Side-chain substitutions in a minibinder against a VRR-NUC domain protein

The target is a VRR-NUC domain protein from Enterococcaceae: MQIENDIENYLIRKTEMLGGLCLKFVSPGRRGVPDRIILIDGKTFFVELKRPGGFLRKDQLKMKEKFEKQGINVYVVDTKQKADVLLNITQQ

The starting binder is a helical miniprotein of 67 residues: EEADEAANAAENKEDEGLSPETQFKRQMARLMRLVERRAGGSSKLRKTLSALERMMSRIFKVLKADQ

Computed backbone of the complex, before any changes:
Amino acid sequence: MQIENDIENYLIRKTEMLGGLCLKFVSPGRRGVPDRIILIDGKTFFVELKRPGGFLRKDQLKMKEKFEKQGINVYVVDTKQKADVLLNITQQ
Amino acid sequence: EEADEAANAAENKEDEGLSPETQFKRQMARLMRLVERRAGGSSKLRKTLSALERMMSRIFKVLKADQ
Repeated sequence: MQIENDIENYLIRKTEMLGGLCLKFVSPGRRGVPDRIILIDGKTFFVELKRPGGFLRKDQLKMKEKFEKQGINVYVVDTKQKADVLLNITQQ
Repeated sequence: EEADEAANAAENKEDEGLSPETQFKRQMARLMRLVERRAGGSSKLRKTLSALERMMSRIFKVLKADQ
């Protein structure tokens, strides 16, 4: 599905325009690990990319909950507008 | 930037077959080196490097607990 790749590329480009990094994250042997780690303005958080109308799989939801229990934010981004909102929020 | 991401992805792929713990540690070391290279005179990226360092053990704890 090309729409998810478009959103991913948009997130990467906008993150870098703000002076951050949006990098691929891989965890071998684990299901549901978020797709991207974002490093911006002294903050580190993760993003799970979905096509519009997409939802977290059960393993993704469980992993998000585990990350959040350790104080690690995981955001779901399924539109360019949500990417914009996310990047504006992290600037506060 | 695109070259940095492609190199990082290629190196992560080279780790296939190693233990999940080893693969995670190698990926984190590569991310740290990438951030250090990009930090130069940028205070924003230097702050980000410090944040990543503090977060690495928490990320590892989550991933290890699932083994």

The site centers on target strands carrying Leu21, Leu23, Ile37, Leu39 and Phe46. Beside them lie a loop that includes Phe25, Pro28 and Arg30, and a helix presenting Lys66, Phe67 and Gln70, followed by Ile72. The binder covers this surface mainly with its second and third helices. All structures and effects on binding described here come from computation, not experiment. Each design is built from, and compared with, the best sequence so far, called the parent sequence.

The first design has leucine in place of Met55, a third-helix residue that rests against target Thr44 and Ile72. With this substitution, binding is predicted to be maintained, and the parent sequence stays. Leucine touches only Thr44, but apparently one medium-sized nonpolar side chain can stand in for another.

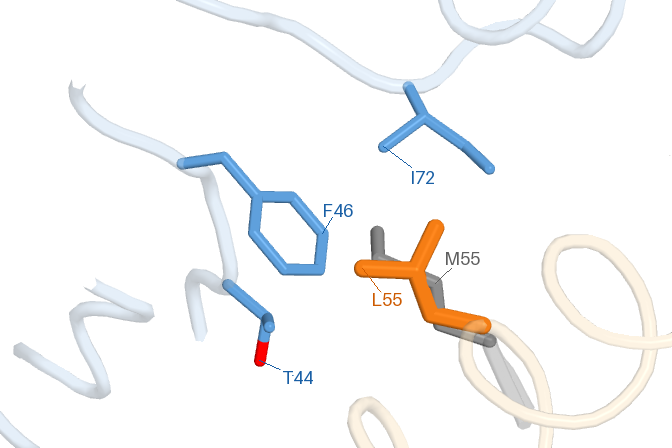
Leucine (orange) in place of binder Met55 (gray), with target Thr44, Phe46 and Ile72 (blue). Dashes in these pictures mark polar contacts in a single prediction; some don't hold up in repeat predictions, and the text doesn't count them.

One turn along, threonine goes in place of Ile59, which contacts target Phe46 and Ile72. Next to the parent sequence, this variant is predicted to bind better, and it is carried forward. Thr59 meets target Phe46 and Phe67, while binder Met55 gains target Ile37, Phe45 and Phe46. The smaller side chain may let the helix settle against the strands, outweighing lost hydrogen bonds to the target backbone at Asp41 and Gln70.

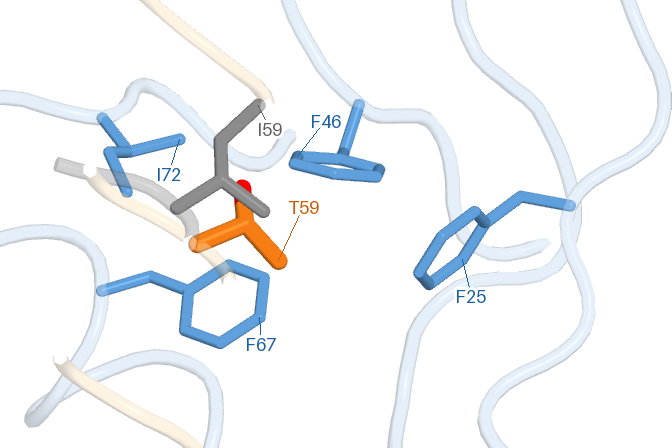
Threonine in place of binder Ile59, with target Phe25, Phe46, Phe67 and Ile72.

The next design has isoleucine in place of Val62, which lies against target Lys66, Phe67 and Gln70. The computed comparison favors the variant, which becomes the parent sequence. Ile62 keeps the same partners, and its extra carbon probably fills the space more fully. Binder Arg58 also regains its hydrogen bond to the backbone of target Gln70.

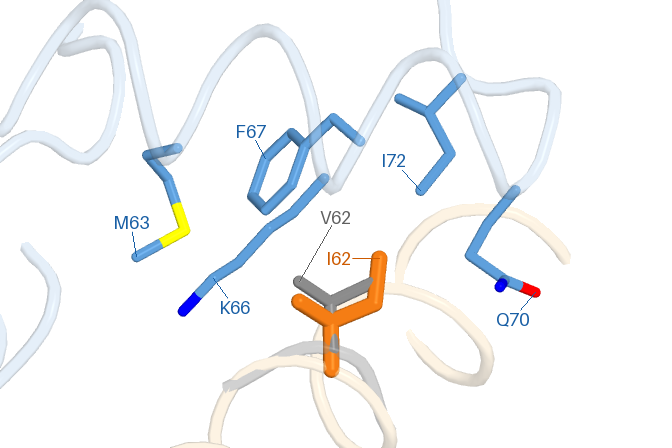
Isoleucine in place of binder Val62, with target Lys66, Phe67 and Gln70.

Serine is then tried in place of Lys44, which only grazes target Asp41 and Gly42. With serine present, binding is expected to be maintained, and the parent keeps lysine. Ser44 makes no lasting contact, suggesting that this side chain contributes little.

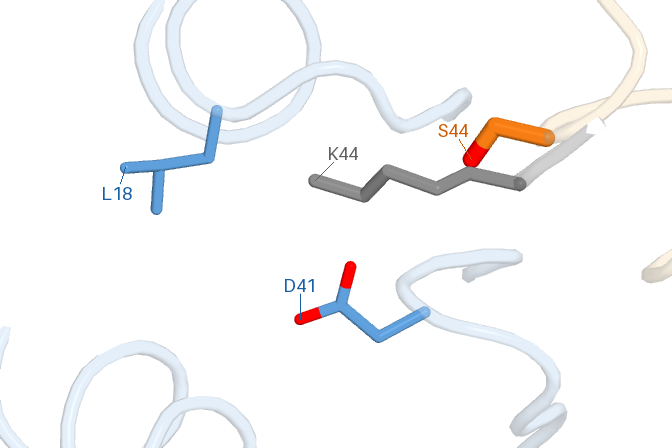
Serine in place of binder Lys44, with target Leu18 and Asp41.

Two substitutions now come together: glutamine in place of Glu1, which sits close to the like-charged target Glu16, and leucine in place of Met55, which touches target Ile37, Thr44, Phe45, Phe46 and Ile72. Relative to the parent sequence, the variant is predicted to bind better, and both are kept. Gln1 hydrogen-bonds to the backbone of target Cys22, and Leu55 contacts target Ile37, Phe46 and Ile72. Relief of charge repulsion is a plausible cause, since Leu55 alone is neutral in the starting binder, but Gln1 is not tested separately.

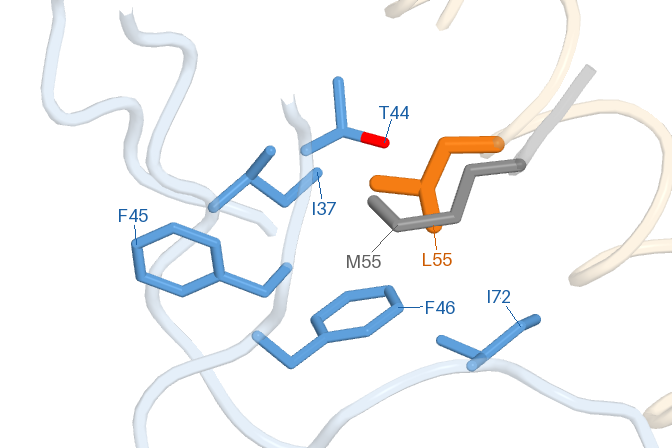
Leucine in place of binder Met55, with target Ile37, Thr44, Phe46 and Ile72.

In the second helix, glutamine goes in place of Leu34, which just brushes target Leu23. Variant and parent come out equivalent in predicted binding, so leucine stays. Gln34 lies against Leu23, presumably far enough toward the rim for its amide to remain in water.

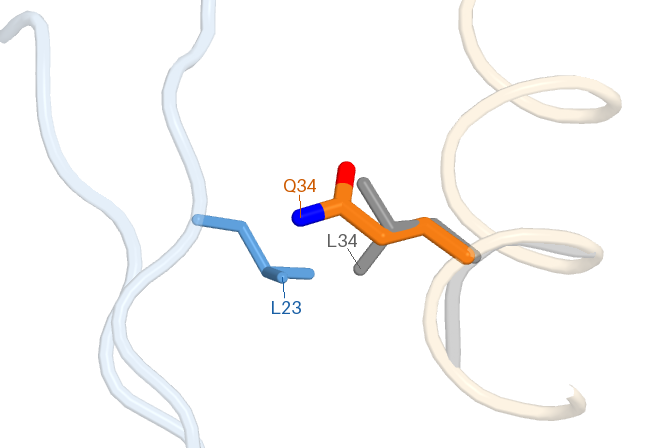
Glutamine in place of binder Leu34, with target Leu23.

The following design has glutamate in place of Leu31, which presses against target Leu23. With this substitution, predicted binding is greatly reduced, and the parent is retained. The variant cannot be placed reliably on the target, so its contacts are unknown. A likely cause is the cost of stripping water from a carboxylate to lay it on a nonpolar surface.

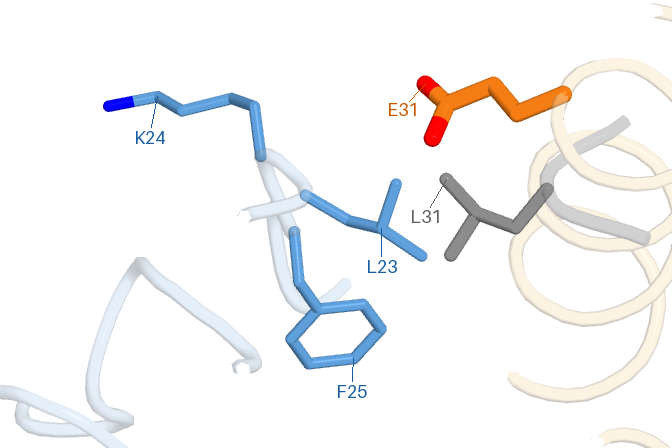
Glutamate in place of binder Leu31, overlaid on the parent's pose, with target Leu23, Lys24 and Phe25.

Leucine next goes in place of Ala39, which has no consistent contact with the target. Compared with the parent sequence, this variant is expected to bind better, and it is adopted. Binder Leu39 reaches target Leu21, probably covering hydrophobic surface that alanine is too short to bury.

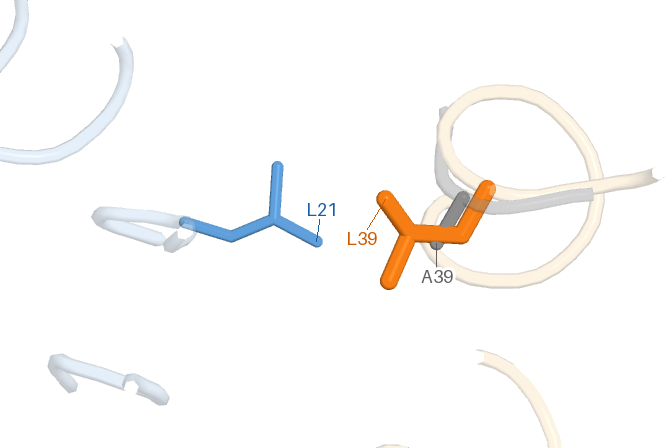
Leucine in place of binder Ala39, with target Leu21.

Back in the third helix, tryptophan is tried in place of Leu52, which nestles among target Leu23, Ile37 and Leu39. The prediction is for weaker binding than the parent's, so leucine stays. Of those partners, Trp52 keeps only Leu39, and binder Met56 loses target Phe25. The broad, rigid ring seems to fit poorly and disturb neighboring packing.

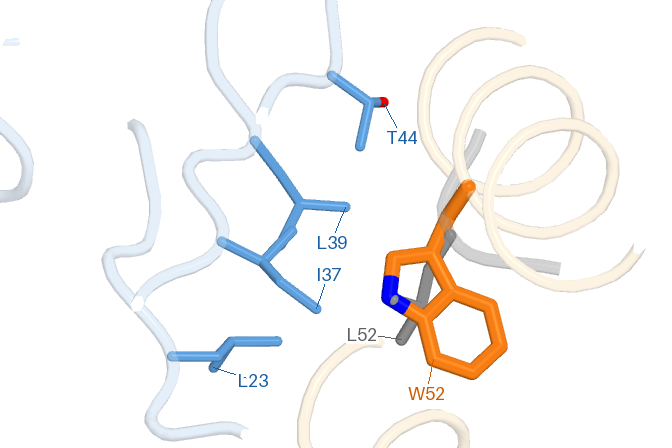
Tryptophan in place of binder Leu52, with target Leu23, Ile37, Leu39 and Thr44.

Another design puts isoleucine in place of both Gln1, the hydrogen-bond partner of target Cys22, and Thr59, which touches target Phe46 and Phe67. With both applied, modelled binding is reduced, and neither is kept. Ile1 lacks the hydrogen bond and merely skims target Ile12 and Glu16, while Ile59 adds target Phe25. Either could be responsible, although the result agrees with the earlier preference for threonine at 59.

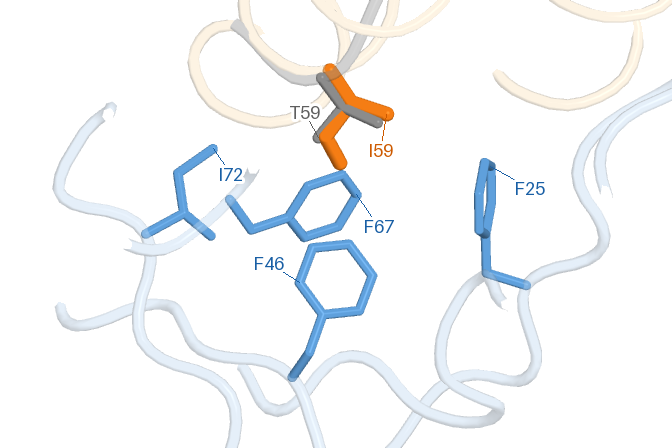
Isoleucine in place of binder Thr59, with target Phe25, Phe46, Phe67 and Ile72.

Next come tryptophan in place of Phe24, which contacts target Phe25, and glutamate in place of Asp66, which forms salt bridges with target Arg30 and Lys66. Next to the parent sequence, the variant is predicted to bind worse and is set aside. Trp24 touches target Phe25 and Pro28, and Glu66 bridges only to Lys66. The longer acid may pair less well with Arg30, but the bulkier ring could also contribute.

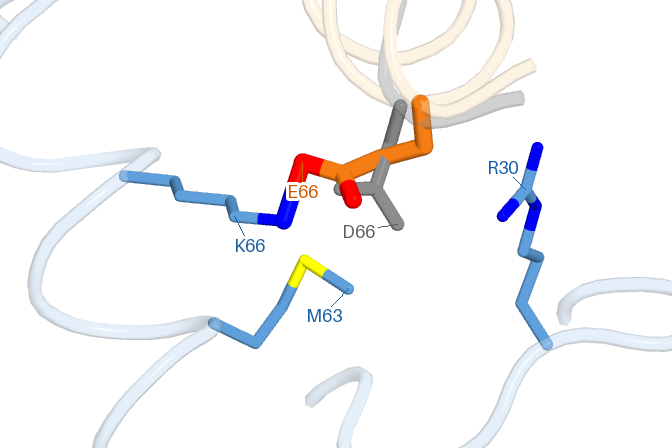
Glutamate in place of binder Asp66, with target Arg30, Met63 and Lys66.

Isoleucine is then tried in place of binder Leu39, which covers target Leu21. Computed binding is equivalent for the two, and the parent is unchanged. Ile39 reaches the same residue, so nonpolar reach appears to matter more here than branching.

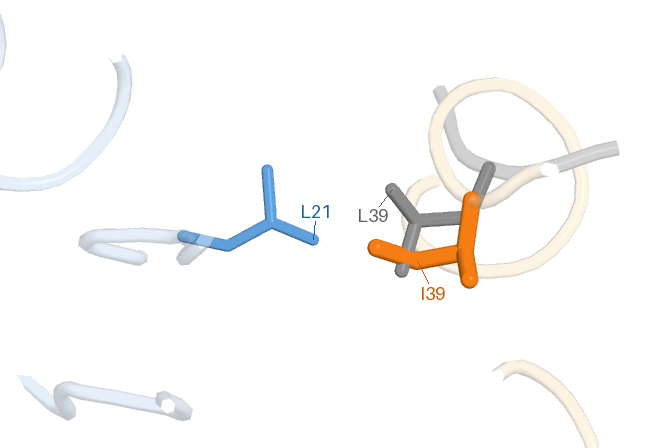
Isoleucine in place of binder Leu39, with target Leu21.

At the adjacent position, histidine goes in place of Arg38, which lies on target Leu21 and forms a salt bridge with target Glu16. With histidine present, binding is predicted to be maintained, and arginine stays. His38 keeps the Leu21 contact without the salt bridge, suggesting that this charge pair adds little.

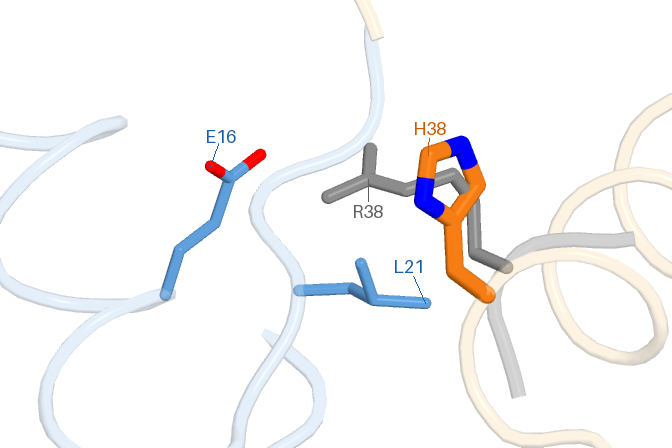
Histidine in place of binder Arg38, with target Glu16 and Leu21.

A further design combines glycine in place of Asn12, which grazes target Val26, with aspartate in place of Phe24, the neighbor of target Phe25. It is expected to bind about as well as the parent sequence, which is retained. Gly12 remains marginal, Asp24 forms a salt bridge with target Arg30, and binder Asp66 loses its own bridge to that residue. Gains and losses, including an exchange of hydrogen bonds to the target backbone, may roughly cancel.

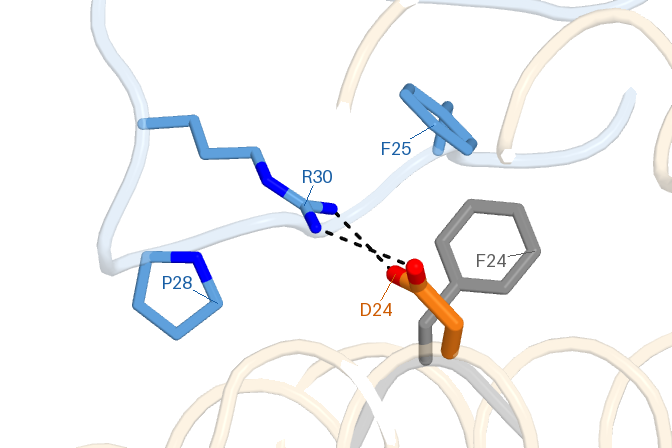
Aspartate in place of binder Phe24, with target Phe25, Pro28 and Arg30.

Lysine in place of Glu14, which has no stable target contact, is now paired with glutamine in place of Leu34, at the edge of target Leu23. The computed comparison favors the pair, and both enter the parent sequence. Gln34 lies against Leu23, and binder Gln1 and Glu5 gain contacts with target Ile12 and Lys24, respectively. Lys14 makes no lasting contact, and Gln34 alone is neutral in an earlier parent, so the contacts do not clearly explain the gain.

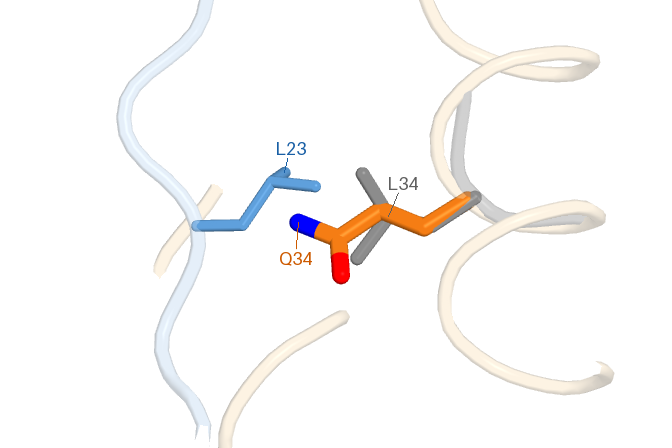
Glutamine in place of binder Leu34, with target Leu23.

The next design has methionine in place of Val35, which touches target Leu21, and phenylalanine in place of Ile62, which touches target Phe67 and Gln70. With both applied, predicted binding falls sharply, and neither is kept. Met35 extends to target Leu23 and Leu39, and Phe62 to target Met63 and Lys66, but binder Gln1, Phe24 and Gln34 lose contacts. One or both larger side chains may overfill the interface, propping it open elsewhere.

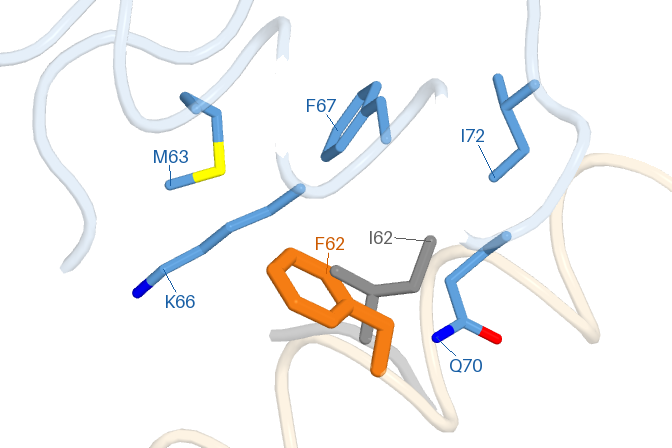
Phenylalanine in place of binder Ile62, with target Met63, Lys66, Phe67 and Gln70.

Arginine then goes in place of Gln34, on target Leu23, together with tyrosine in place of Phe60, which has no regular target partner. Relative to the parent sequence, the variant is predicted to bind worse and is dropped. Arg34 still touches Leu23 and Tyr60 gains no partner, but binder Gln1 loses target Ile12 and Cys22, and binder Glu5 loses target Lys24. The cost may be indirect and cannot be assigned to either substitution.

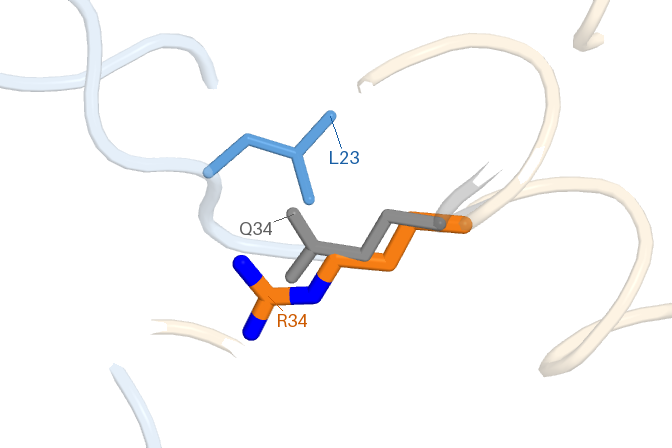
Arginine in place of binder Gln34, with target Leu23.

Alanine in place of binder Glu16, a loop residue without lasting target contact, is combined with leucine in place of Arg58, which touches target Ile72 and hydrogen-bonds to the backbone of target Gln70. Predicted binding is equivalent to the parent's, and the parent stands. Leu58 retains Ile72 but cannot make the hydrogen bond, which therefore seems dispensable.

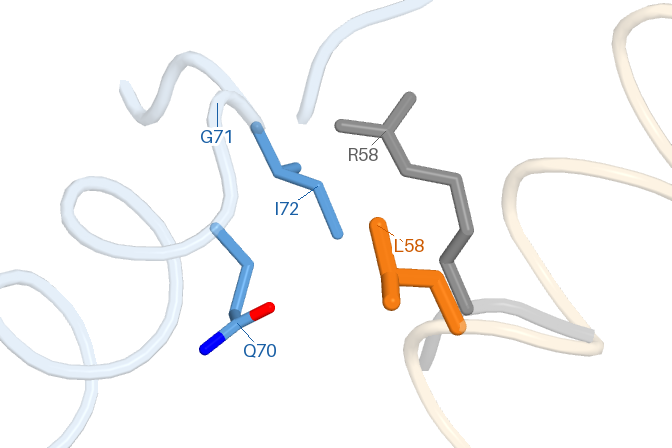
Leucine in place of binder Arg58, with target Gln70, Gly71 and Ile72.

The best design overall carries Gln1, Lys14, Gln34, Leu39, Leu55, Thr59 and Ile62. It has a confidently modelled interface and is predicted to bind far better than the starting binder: QEADEAANAAENKKDEGLSPETQFKRQMARLMRQVERRLGGSSKLRKTLSALERLMSRTFKILKADQ

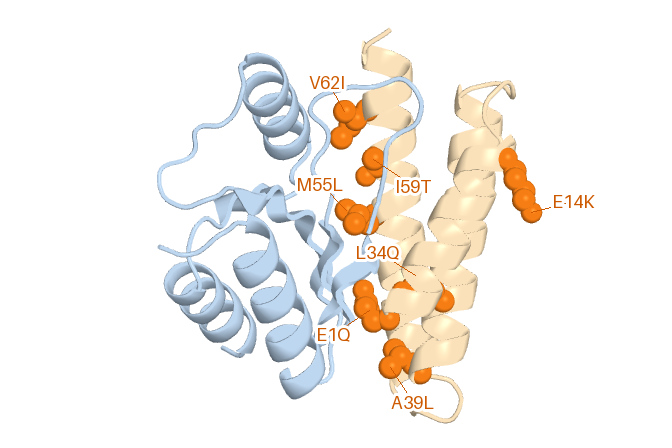
The final complex, with the target pale blue, the binder pale orange and the substituted side chains as orange spheres.

Against this target, the predictions favor medium-sized aliphatic side chains over the strands. Binder Leu31, Val35, Leu52, leucine or isoleucine at 39, and leucine or methionine at 55 cover the patch running from target Leu21 and Leu23 to Phe46. Near target Phe67, fit appears to count for more than hydrophobicity, with threonine preferred to isoleucine at binder position 59 and isoleucine to valine at 62.

Around this core, the favored binder has a neutral hydrogen-bonding residue at position 1 and an aspartate at 66 facing target Arg30 and Lys66, although the evidence for both comes from paired substitutions. Binder positions 38, 44 and 58 tolerate the alternatives tried. The predictions argue against a negative charge at 31, tryptophan at 52, and enlarging 35 and 62 together.